The target was Cystatin-2 from Ornithodoros.

Target sequence: MSSFKVAVLLIAVYGASQGTSIPGGWTRQDPTEARFLELAHFATSSQTEGREFYDTVVTVKEVETQVVAGMNYKLTIEISPSVCKIGEVQYSAEQCVPKDAQQKSTCVAVIYHVPWQNQKSVTSYRCE

Starting binder sequence: SEELERRARRLRAELARLEREYFRLLEEYERTGGAAEQYKRVLEQMRHIALEIARVERELAAQ

Backbone model:
């Protein structure tokens, strides 16, 4: 794992929120755009440790982006356990529907994406 | 200073416009394989602007 990715994310997140000299702040985006829902599904489907069922995305509440050596996406999402059992089916946003969409949690995911390097990774994932 | 604040606002507006262009070009690339160099060039422009914003905001904080 590249140490520069961790350092960039931590510095950028704290610097933007406090108005420090950290490079360029976060830009608010329209959370209803399909590209962010796709990234949200990518983030939640990567979180399998300790779980029997995939969580799925109910709502993308907020999206912020930050230009670095690629693009960081900070997504505030509502998730819910899905009908898809980890290890039995492949995650699919279309098929892995919520068991009960009213049973939801809020998480913040950060994704680092560099398309020309085929680099896309979830660098932070925190739920309340 | 008002001049630095105006400059920061203009730079952030330009960054927002370039981000729209970047997403459009990236979607085209993912759909057709075209525009590969164009989205990279736009991201490079965005990085330059982000660095200038950081410099202006650092100067504002020092005042």

All structures were computed rather than measured, so every effect on binding is a prediction.

## Round 1: A50V

Binder residue A50, in helix 2, had no persistent contact with the target. A50V ranked lower than the starting design, which remained the baseline. The valine reached target G24, but that added contact did not explain the decline.

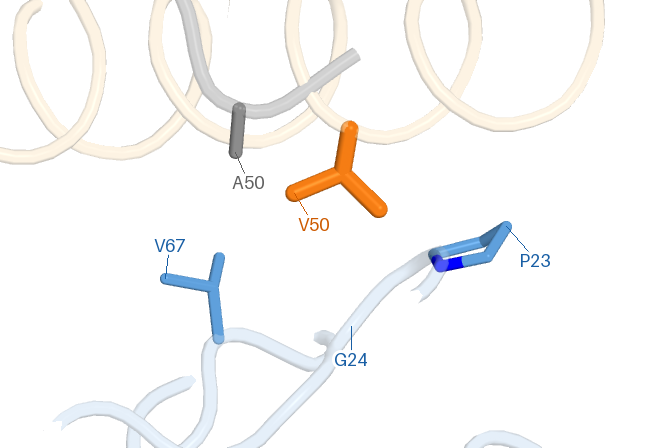
A50V near target P23, G24 and V67, with the old side chain gray, the new one orange and target residues blue. These views use one predicted model apiece and draw its polar contacts as dashes; a bond that most other predictions lack is treated as absent in the text.

## Round 2: L15Y/R58L

In helix 1, L15 grazed target T27 and V67, while R58 in helix 2 made no lasting contact. L15Y/R58L scored below the baseline and was dropped. Y15 packed against T27 and V67, and L58 met target M1 and L9. However, the binder shifted and its E19 lost packing with T27, suggesting that the new contacts disturbed the existing fit.

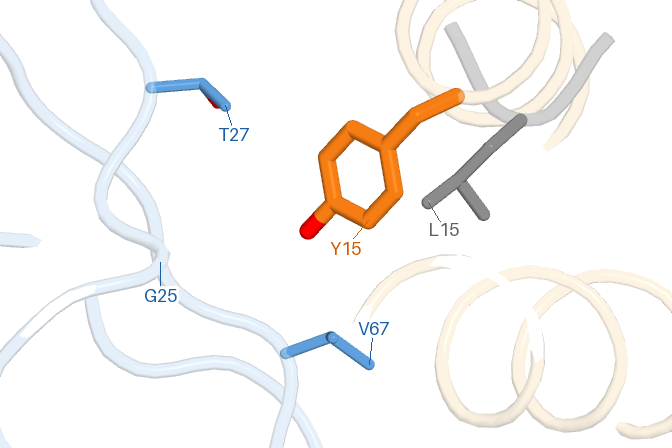
L15Y beside target G25, T27 and V67.

## Round 3: R20A

R20 in helix 1 formed a hydrogen bond to target Q29 and a salt bridge with E33, while lying near the target's like-charged R35. Alanine here ranked lower and was not kept. It no longer engaged the target, and the cost may have come from losing polar contacts, side-chain bulk or both.

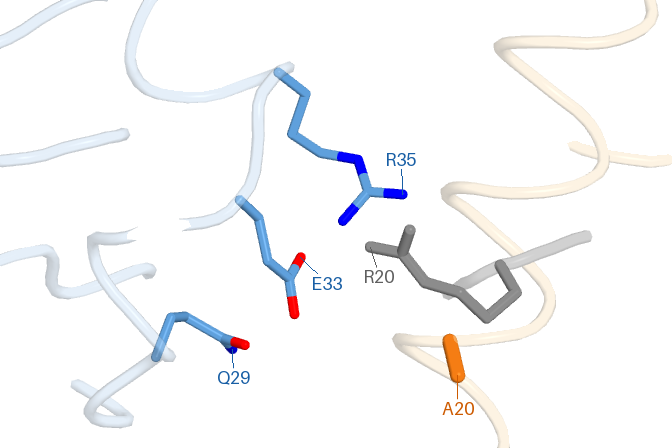
R20A with target Q29, E33 and R35.

## Round 4: A36I/L43F

Both mutations lay in helix 2, where A36 had no stable partner and L43 rested against target V67, G70 and W116. The pair ranked higher and became the baseline. F43 kept those contacts and added target A69, whereas I36 remained unengaged. The larger ring plausibly covered this nonpolar patch better, although neither mutation was tested alone.

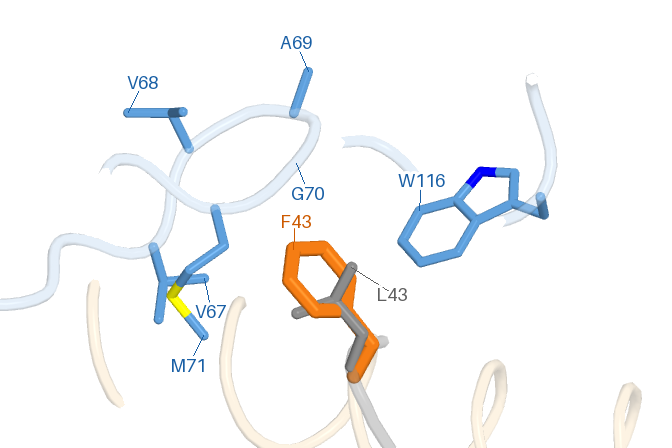
L43F among target V67, A69, G70 and W116.

## Round 5: E19T/E27D

In helix 1, E19 lay against target T27 and hydrogen-bonded to Q29 and T65; binder E27 formed a salt bridge with target R35. E19T/E27D scored above the baseline and was carried forward. The binder repositioned, with T19 only brushing Q29 and D27 retaining the bridge. Shorter side chains may have let the helix settle more favorably despite the lost hydrogen bonds.

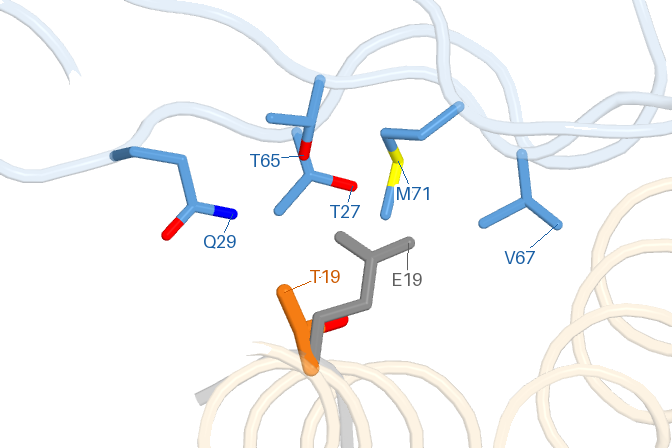
E19T near target T27, Q29 and T65.

## Round 6: T19E/F43L

This round restored two starting residues, replacing T19, in light contact with target Q29, and F43, which covered target V67, A69, G70 and W116. The result ranked far lower, so T19 and F43 stayed. E19 hydrogen-bonded to target T27 and Q29, and binder Y29 gained target P115, but L43 lost A69. At least one of T19 and F43 therefore appeared to matter more than the added hydrogen bonds.

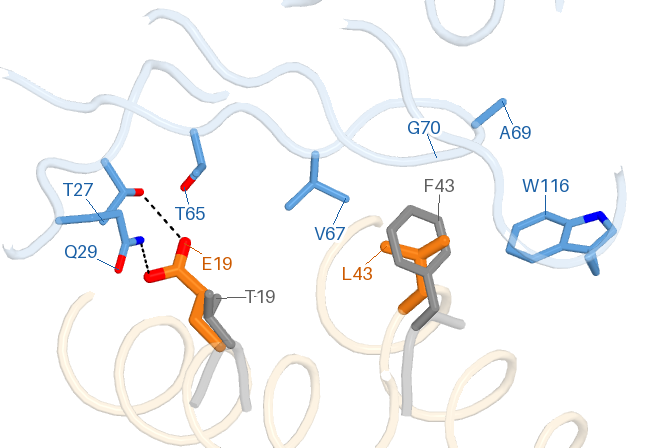
T19E/F43L with target T27, Q29, V67, A69 and W116.

## Round 7: Y22H/R47E

Y22 in helix 1 contacted target M71, and R47 in helix 2 lay against target V67. Y22H/R47E scored far below the baseline and was discarded. Both replacements kept their partners, but binder Y39 lost target P115. A smaller, more polar ring or the charge reversal could have suited this hydrophobic surface poorly.

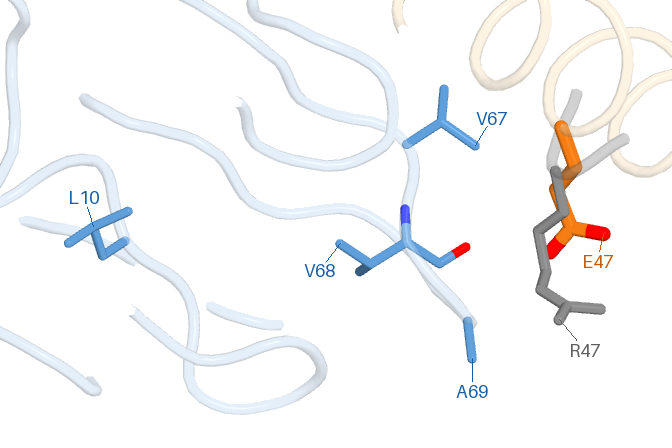
R47E near target V67, V68 and A69.

## Round 8: F23Q/Y39W

F23 in helix 1 nestled against target R35, F36 and Y73, while Y39 in helix 2 touched target P115 and W116. With F23Q/Y39W, the design ranked far lower, leaving the baseline unchanged. Q23 hydrogen-bonded to R35 and Y73, and W39 kept the tyrosine's partners. Despite gains at binder T19 and E30, binder K40 lost W116 and F43 lost target A69. Removing the ring at 23 or crowding the interface at 39 may have been responsible.

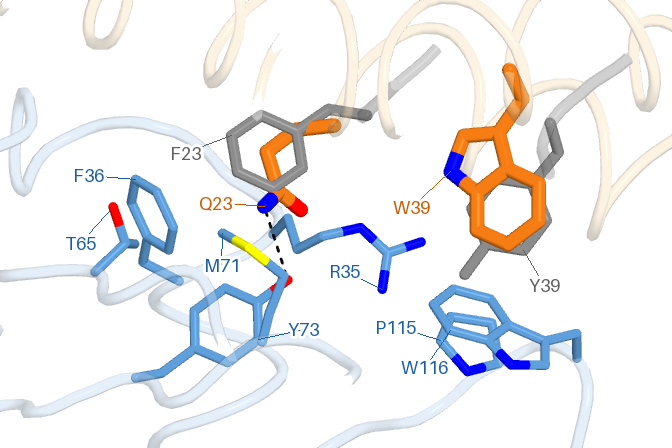
F23Q/Y39W with target R35, F36, Y73, P115 and W116.

## Round 9: L26I

L26 in helix 1 leaned on target P115. L26I ranked about level with the baseline and was not adopted. Isoleucine held the same contact as the pose moved, and binder Y22 reached target W116. Either aliphatic shape seemed adequate beside the proline.

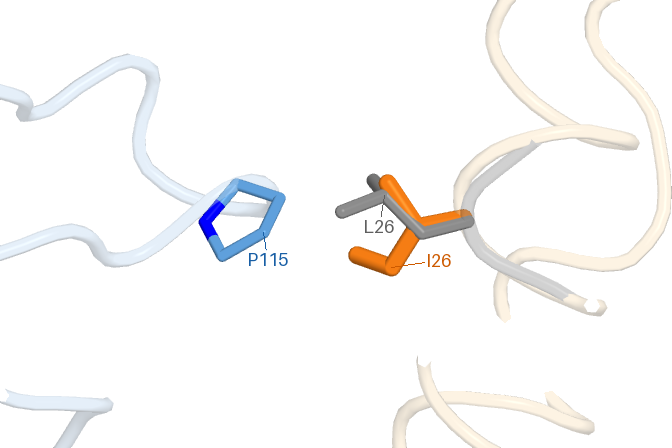
L26I beside target P115, with the old binder superimposed on the new pose.

## Round 10: M46L/A50E

In the baseline, helix 2 residues M46 and A50 both touched target V67. M46L/A50E scored far below it and was rejected. The new residues still met V67, but binder R47 no longer did. Placing a carboxylate against valine was a plausible penalty, as was exchanging flexible methionine for branched leucine.

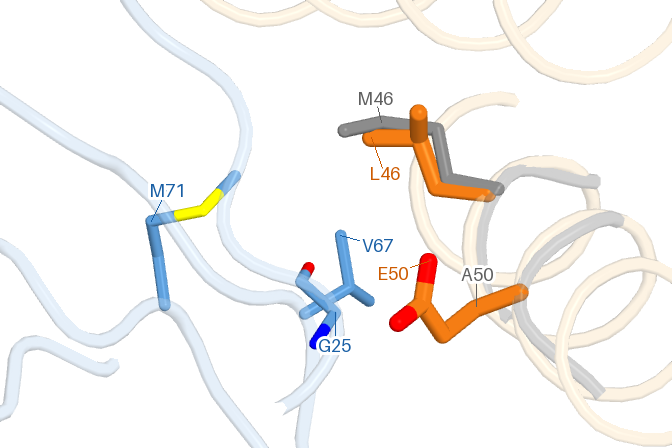
M46L/A50E near target G25, V67 and M71, with the old binder superimposed on the new pose.

## Round 11: Y22F/A54L

Binder Y22 rested on target M71, and A54 in helix 2 skimmed target P23 and G24. The double mutant ranked lower and was set aside. F22 contacted M71 and target P115, and L54 packed against G24. Binder Y39 gained a hydrogen bond to the P115 backbone, while binder L26 lost that proline. This rearrangement, the missing hydroxyl or the bulk at 54 could have been unfavorable.

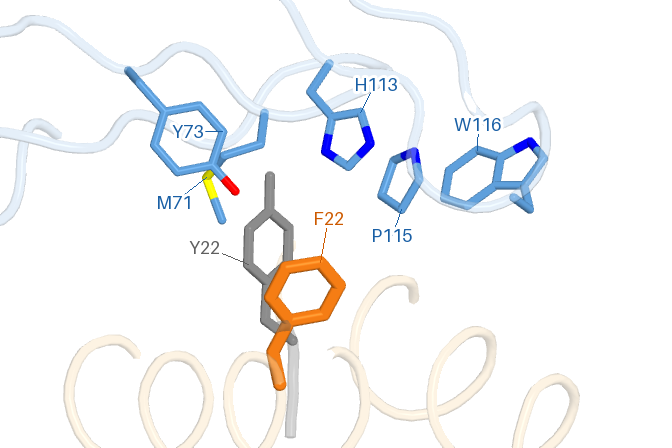
Y22F among target M71, Y73, P115 and W116.

## Round 12: Y22H/L26I

These helix 1 mutations replaced Y22, next to target M71, and L26, next to target P115. Together they scored below the baseline and were not retained. Both contacts survived. Because L26I alone had been neutral, histidine was the likelier cause, perhaps offering methionine less nonpolar surface.

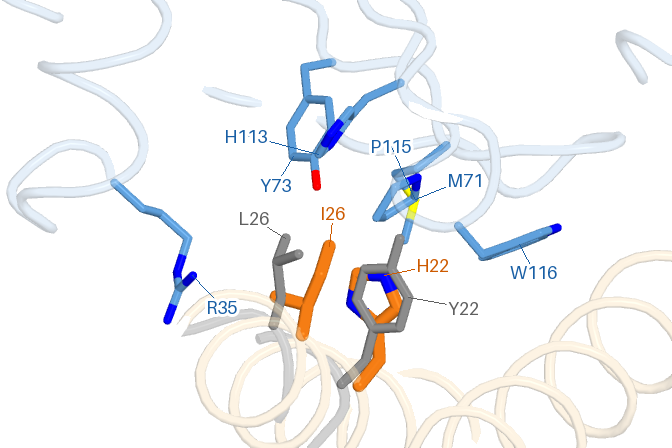
Y22H/L26I with target M71, P115 and neighboring residues.

## Round 13: F23N/A54Y

Binder F23 lay against target R35, F36 and Y73, whereas A54 only just reached target P23 and G24. F23N/A54Y ranked lower, and the baseline stood. N23 touched R35 and hydrogen-bonded to Y73 but lost F36, while Y54 met target I22. Binder E30 gained a salt bridge to R35, and binder D27 approached the target's like-charged E38. Reduced aromatic packing was a plausible cause, though A54Y could have contributed.

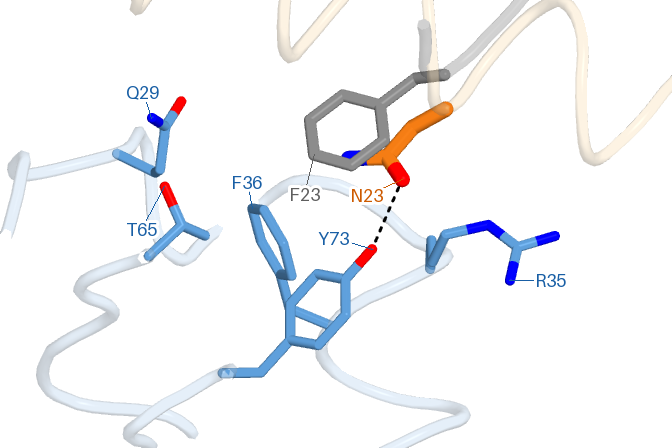
F23N beside target R35, F36 and Y73.

## Round 14: F23E/L26I

The binder's F23, on target R35, F36 and Y73, was mutated together with L26, on target P115. This combination scored below the baseline and was dropped. E23 kept those neighbors, adding a salt bridge to R35 and a hydrogen bond to Y73, and I26 touched both R35 and P115. In the shifted pose, binder E30 paired with R35, while D27 lost its bridge and neared target E38. Given the neutrality of L26I alone, polar bonds apparently could not replace the phenyl ring.

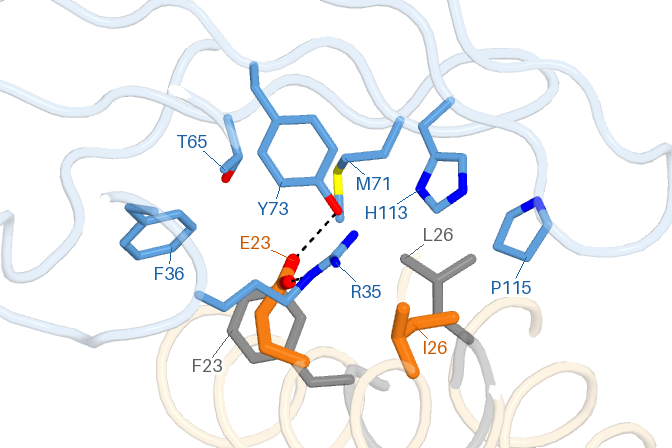
F23E/L26I with target R35, F36, Y73 and P115.

## Round 15: Y39L

Y39 in helix 2 sat against target P115 and W116. Leucine at this position ranked higher, giving a new baseline. L39 retained both partners, while binder Y22 gained W116 and binder Y29 gained P115. The smaller hydrophobic side chain probably let helix 1 fit more closely around this target loop.

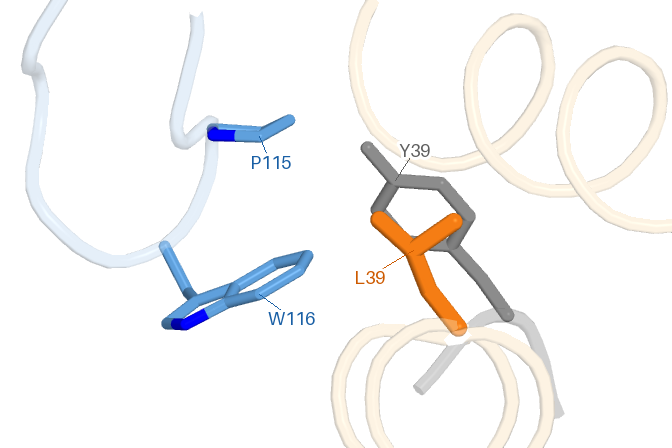
Y39L beside target P115 and W116.

## Round 16: R20Y/H48Q

Binder R20 hydrogen-bonded to target Q29 and paired with E33; H48 in helix 2 had no regular target partner. R20Y/H48Q scored about the same as the baseline and was not taken up. Neither new residue engaged the target, the pose moved, and binder A50 lost target V67. The contacts did not explain this tolerance, which suggested that the polar bonds of R20 were not indispensable.

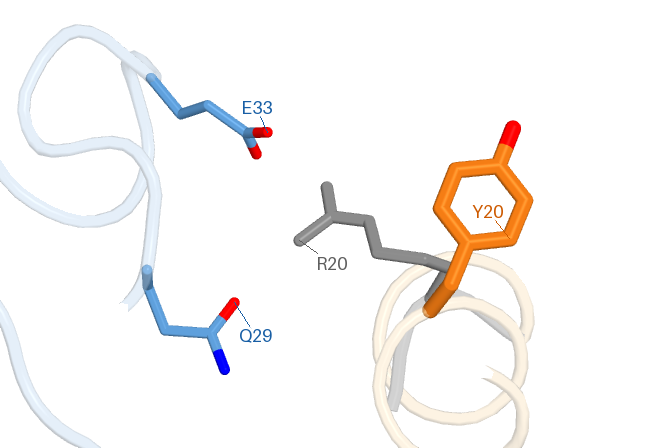
R20Y near target Q29 and E33.

## Final design and target preferences

The best design came from round 15 and carried E19T/E27D/A36I/Y39L/L43F. It ranked far higher than the start, and its interface was predicted with confidence.

Final binder sequence: SEELERRARRLRAELARLTREYFRLLDEYERTGGAIEQLKRVFEQMRHIALEIARVERELAAQ

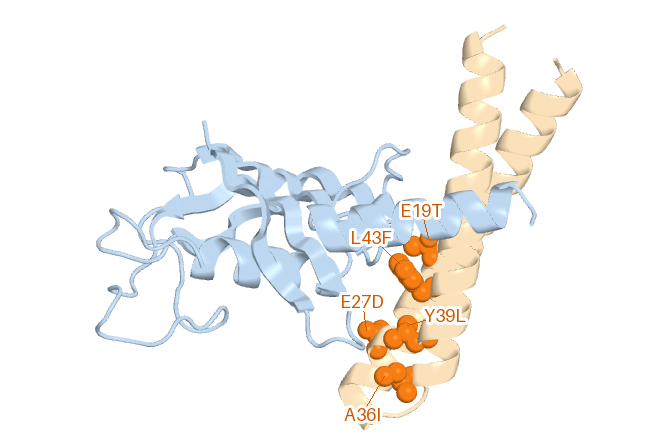
The final complex, with the target pale blue, the binder pale orange and side chains that differ from the start shown as orange spheres.

The predictions favored a binder that covered two target loops with well-fitted, largely nonpolar side chains. Binder F43 spanned target V67, A69, G70 and W116, with binder M46, R47 and a small A50 gathered around V67. Target P115 and W116 were enclosed by binder Y22, L26, Y29, I36, L39 and K40. Leucine was preferred to tyrosine at 39, the only improvement isolated by a single mutation. Position 26 accepted leucine or isoleucine, and 22 fared best as tyrosine, which also covered target M71.

Against target R35, F36 and Y73, the models favored phenylalanine at binder position 23, with acidic D27 and E30 pairing with R35. A short threonine at 19 belonged to the favored combination, and position 20 did better with arginine than alanine.

The predictions argued against polar replacements at 23 and histidine at 22. Acidic residues at 47 or 50 and bulky ones at 54 also appeared unfavorable, though only in paired mutations, and even valine at 50 ranked lower. Overall, they favored preserving the nonpolar fit over adding hydrogen bonds or peripheral contacts.